Minibinder mutations against a NodB homology domain-containing protein

The target was a bacterial NodB homology domain-containing protein.

Target sequence: MKRGWGDYQTNKRKFSIPVLTYHHVSPEGDFINVKPQIFEAQMRYLSEHGFTTLHTDEFMSILSGKKIPPKKSLMITFDDGWLDNWLVAFPILKKYGIKAVIFVITSLIAEKGRRHRVDEGTSVRLPDHKECQKMIQEGHASEVMLSWEEITEMLKSGLIEIQSHTHTHKRWDKLYKDTAKQIDNLNRELKTSKKVIEEKLDSRCNALCWPQGKYIKDYVDLAMSLGYELLFTTEKGANTQGTEPWKIRRIVIGNISLLTFRKKLFIHSRSWISKAYLRVFK

Starting minibinder: MAETIRRLIRTLERIARMLRENPDLMDEEGDQSEPTAREIALAEEIFRLIEEAEDLVEEIEEMLAQ

All structures and binding effects below were computed; none was measured.

Design 1. Relative to the starting reference, Glu28→Thr + Ser33→Arg was predicted to bind better. In the binder's loop, Thr28 gave up glutamate's salt bridges to target Lys236 and Lys264, stayed against Lys263, Lys264 and Tyr277, and added a hydrogen bond to that tyrosine. Binder Arg33, like the serine, only grazed target Ser257. A compact hydroxyl side chain may suit position 28, though neither mutation was tested alone. This became the reference.

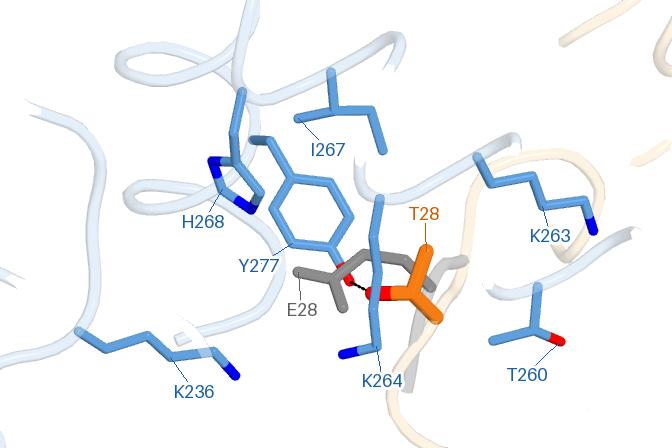
Glu28→Thr near target Lys263, Lys264 and Tyr277, with the old side chain gray, the new one orange and target residues blue. In every panel, a dashed line is a polar contact in that particular model; only those that persist from model to model count as bonds in the text.

Design 2. The Leu25→Phe + Glu54→Phe + Glu62→Trp variant was modelled as a far weaker binder than the reference. It could not be placed reliably on the target. Glu54, in the binder's second helix, had made a salt bridge to target Arg270 and a hydrogen bond to Trp272. A phenylalanine side chain can supply neither, which may have contributed.

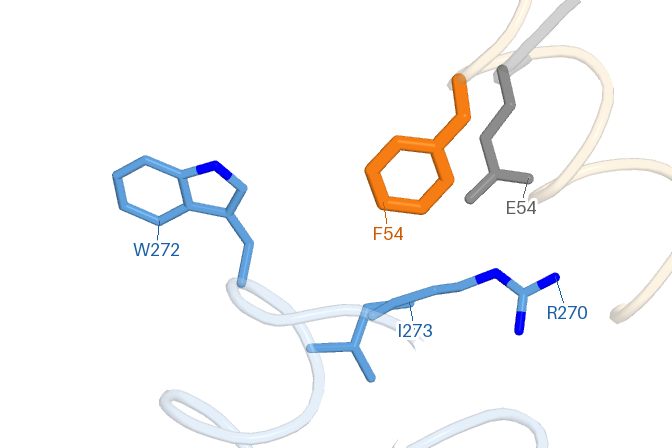
Glu54→Phe beside target Arg270, Trp272 and Ile273.

Design 3. With Gln32→Arg + Glu39→Lys, the binder was expected to bind worse than the reference. Binder residue 32 exchanged faint contacts with target Asn255, Ile256 and Ser257 for one with target Phe31, while residue 39 still only brushed target Leu259. These marginal contacts did not explain the decline.

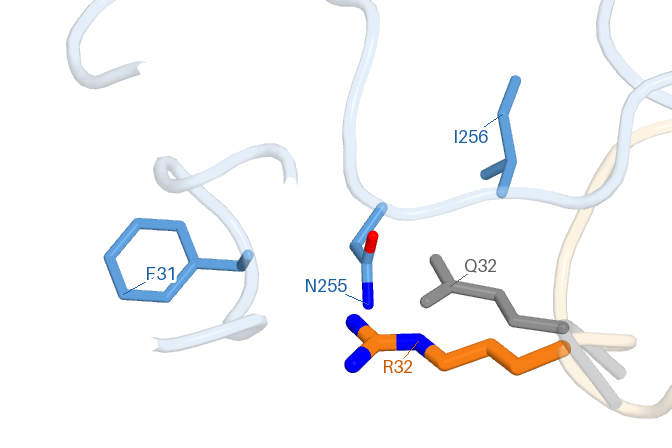
Gln32→Arg with target Phe31, Asn255 and Ile256.

Design 4. Against the reference, Pro23→Met + Met26→Phe + Glu39→Val made a far poorer predicted binder. No dependable complex emerged. Binder Met26 had rested on target Ile267, whereas Pro23 and Glu39 had scarcely reached the target. The responsible mutation could not be identified.

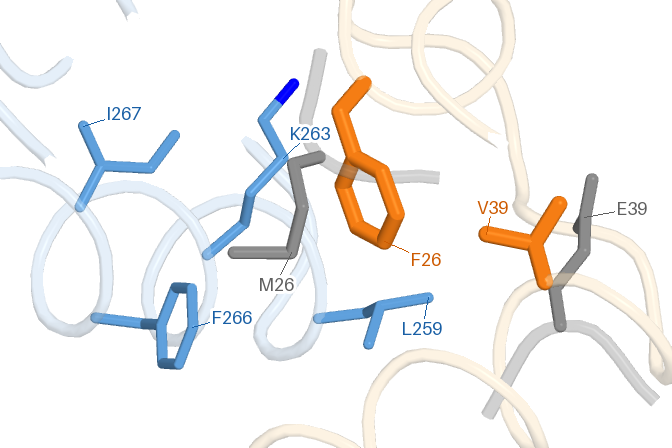
Met26→Phe + Glu39→Val with target Leu259, Lys263, Phe266 and Ile267.

Design 5. For Ile40→Val + Glu54→Arg, the computed effect on binding was strongly negative relative to the reference. The binder's placement became uncertain. Its Ile40 had only skimmed target Leu259, but its Glu54 had paired with target Arg270, so replacing that attraction with like charges was a plausible cause.

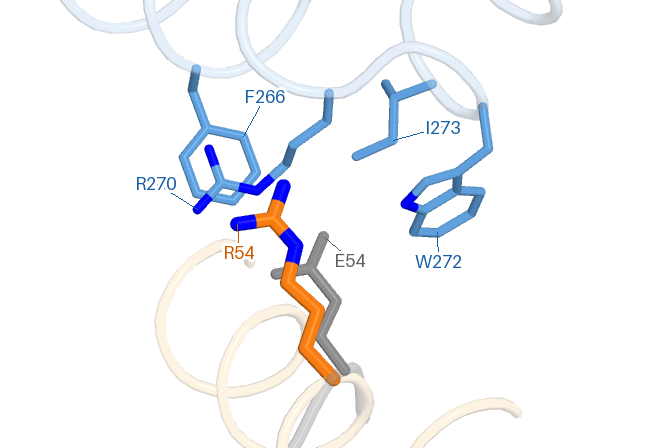
Glu54→Arg, overlaid on the reference pose, near target Arg270 and Trp272.

Design 6. Relative to the reference, Asp27→Ser + Gln32→Glu + Ala43→Val was predicted to bind better. Binder residue 27 traded packing on target Phe281 for a backbone hydrogen bond to Lys263. Glu32 replaced glutamine's faint contacts with a salt bridge to target Lys35 and with hydrogen bonds and packing at Asn255. In the second helix, the larger Val43 kept alanine's contact with target Leu259 and also reached Lys263. Together these gains apparently outweighed a lost salt bridge between binder Glu29 and target Lys236. All three mutations were carried forward.

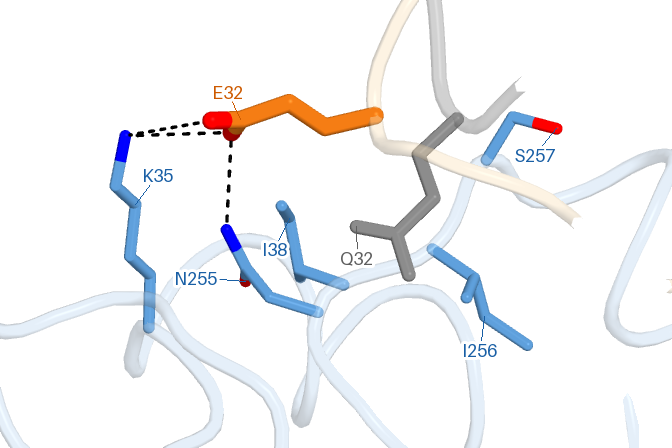
Gln32→Glu near target Lys35 and Asn255, with the old binder overlaid on the new pose.

Design 7. The Glu32→Tyr + Glu44→Asp variant was modelled as a stronger binder than the reference. Tyr32 dropped the polar links to target Lys35 and Asn255 and lay against Ile256 and Ser257, while the shorter Asp44 preserved the salt bridge to target Arg262. Elsewhere, binder Glu29 gained a hydrogen bond to target Tyr277 and binder Ile40 settled onto target Leu259, although binder Asp31 lost its backbone hydrogen bond to target Ser257. The added nonpolar packing may have helped. This became the reference.

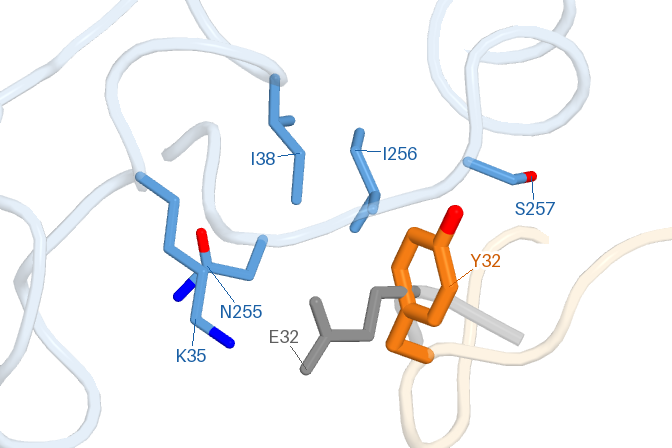
Glu32→Tyr with target Lys35, Asn255, Ile256 and Ser257.

Design 8. With Glu51→Gln + Glu54→Ser, binding was expected to be far worse than for the reference. No reliable bound arrangement was found. Both binder glutamates had formed salt bridges to target Arg270, suggesting that neutral polar groups could not stand in for their charge.

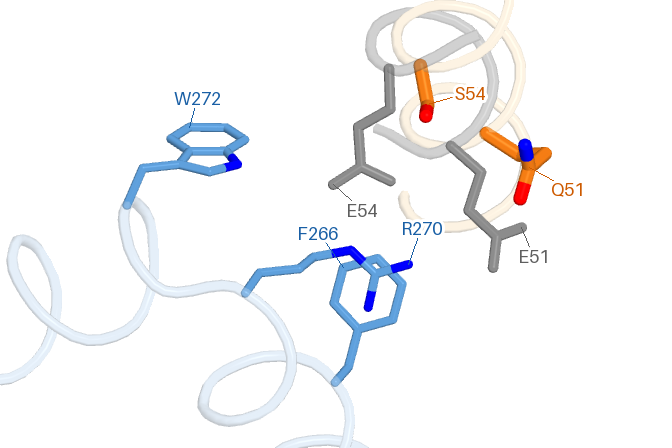
Glu51→Gln + Glu54→Ser, overlaid on the reference pose, near target Phe266, Arg270 and Trp272.

Design 9. Compared with the reference, Leu25→Val + Met26→Phe made a poorer predicted binder. Val25 retained the backbone hydrogen bond to target Lys263, and Phe26 lay on target Ile267 as methionine had. The unchanged contacts left the loss unexplained.

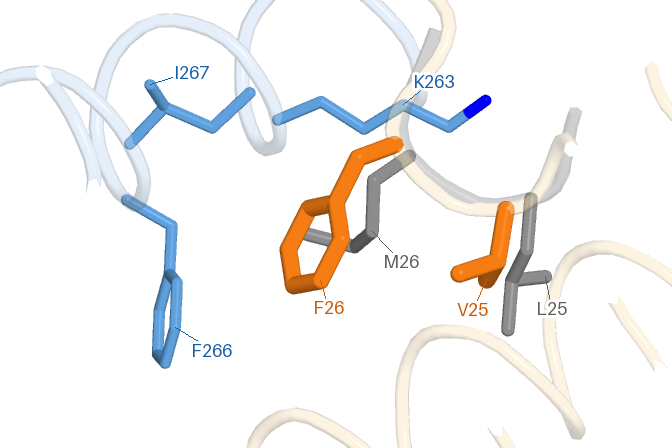
Leu25→Val + Met26→Phe beside target Lys263, Phe266 and Ile267.

Design 10. For Ser27→Thr + Glu54→Gln, computed binding fell far below the reference. The binder shifted on the target. Thr27 lost serine's backbone hydrogen bond to target Lys263 and the Phe281 contact that serine made in the reference. Gln54 leaned on target Trp272 instead of pairing with Arg270. Glutamine is about glutamate's size, so the missing charge may have mattered, as may the loop's lost contacts.

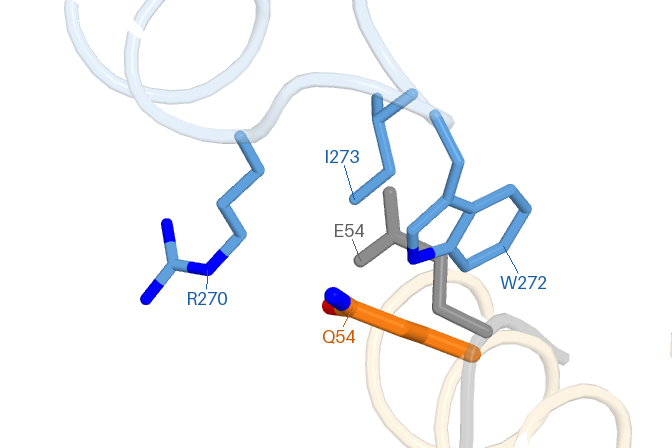
Glu54→Gln near target Arg270 and Trp272, with the old binder overlaid on the new pose.

Design 11. Relative to the reference, Glu29→Phe + Phe47→His was predicted to bind far worse. The complex could not be modelled with confidence. Glu29 had hydrogen-bonded to target Tyr277, and Phe47, in the second helix, had nestled against target Arg262, Lys263 and Phe266. The smaller, more polar histidine may have covered that patch poorly.

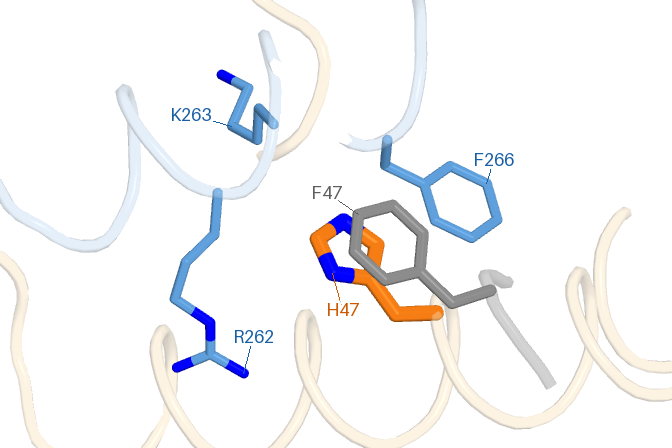
Phe47→His among target Arg262, Lys263 and Phe266.

Design 12. The Leu25→Gln + Phe47→Trp variant was modelled as a far weaker binder than the reference. Its position on the target was again unresolved. Leu25 had made a backbone hydrogen bond with target Lys263, which glutamine could in principle keep. Tryptophan may have been too bulky for the space Phe47 occupied, though its effect was not isolated.

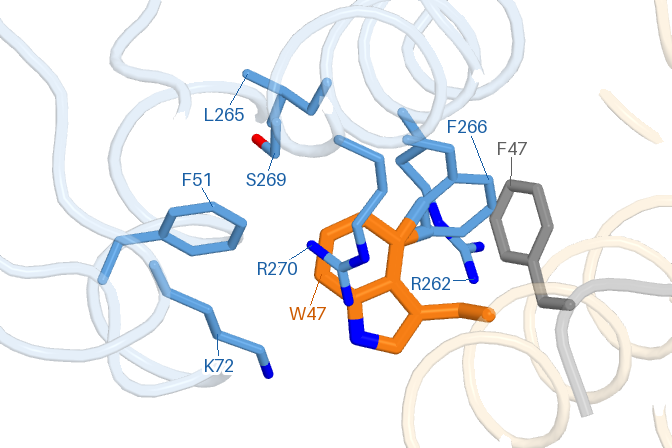
Phe47→Trp with target Arg262, Leu265, Phe266 and Arg270.

Design 13. With Glu29→Leu + Ile50→Tyr, the binder was expected to bind far worse than the reference. Leu29 exchanged the hydrogen bond to target Tyr277 for packing on Phe281. In the second helix, Tyr50 kept isoleucine's contacts with target Phe266, Trp272 and Ile273, reached Arg270 and hydrogen-bonded to Trp272. However, binder Met26, Glu51 and Glu54 lost their packing on target Ile267, Phe266 and Arg270, respectively. The larger ring may have crowded the neighboring glutamates.

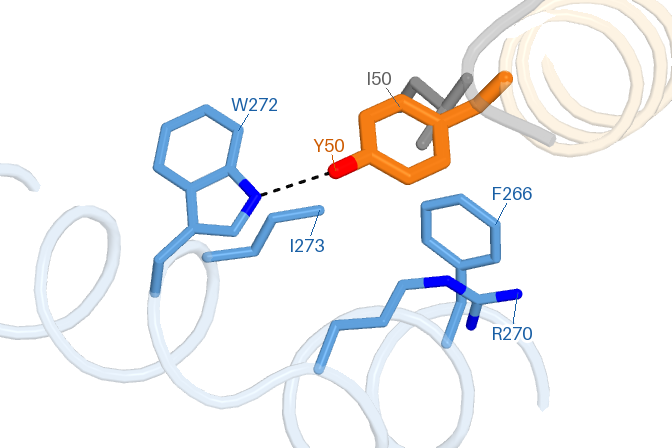
Ile50→Tyr among target Phe266, Arg270, Trp272 and Ile273.

Design 14. Against the reference, Thr28→Gln + Glu54→Gln made a far poorer predicted binder. No trustworthy pose resulted. Thr28 had fitted against target Thr260, Lys263, Lys264 and Tyr277, hydrogen-bonding to the tyrosine, and Glu54 had paired with target Arg270. The mutations probably disturbed the loop and helix contacts at once.

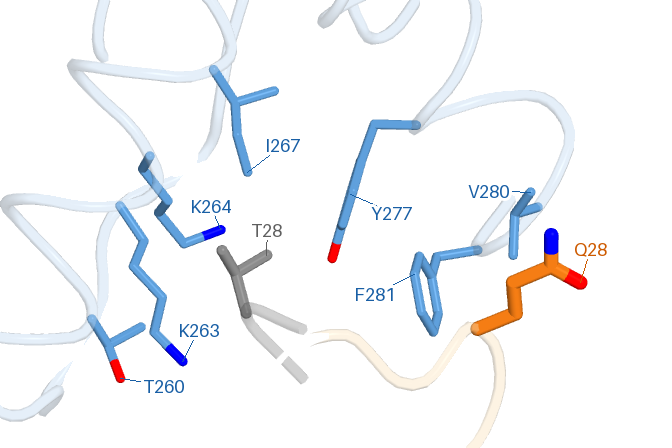
Thr28→Gln, overlaid on the reference pose, near target Thr260, Lys263, Lys264 and Tyr277.

Design 7 was the best overall, with a confidently modelled interface and far better predicted binding than the start. It carried Asp27→Ser + Glu28→Thr + Gln32→Tyr + Ser33→Arg + Ala43→Val + Glu44→Asp.

Final minibinder: MAETIRRLIRTLERIARMLRENPDLMSTEGDYREPTAREIALVDEIFRLIEEAEDLVEEIEEMLAQ

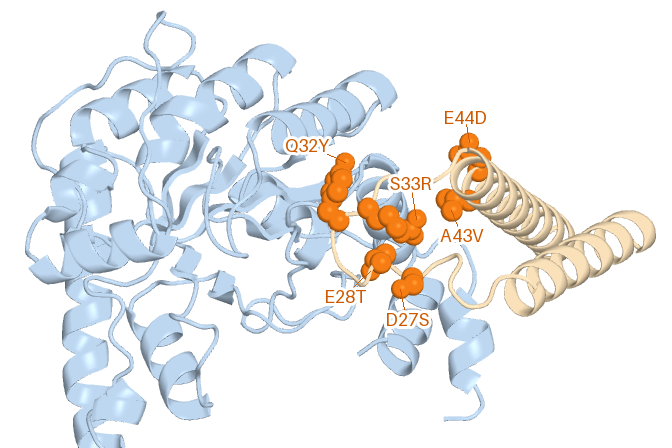
The final complex, with the target pale blue, the binder pale orange and side chains that differ from the start as orange spheres.

The predictions favored a second helix that combined nonpolar packing with acids facing the target's arginines. Binder Ile40 and Val43 covered target Leu259, while binder Phe47 and Ile50 lay around target Phe266. An acid at binder position 44 paired with target Arg262, and glutamates at 51 and 54 with target Arg270. In the binder's loop, the favored combination was small hydroxyl residues at 27 and 28 near target Lys263, glutamate at 29 bonding to target Tyr277, methionine at 26 on target Ile267, and tyrosine at 32 on target Ile256.

The predictions disfavored every design that replaced binder Glu54 or Phe47, enlarged Ile50, or put phenylalanine at 26 or arginine at 32. Because mutations always came in groups, these single-position preferences remained inferences.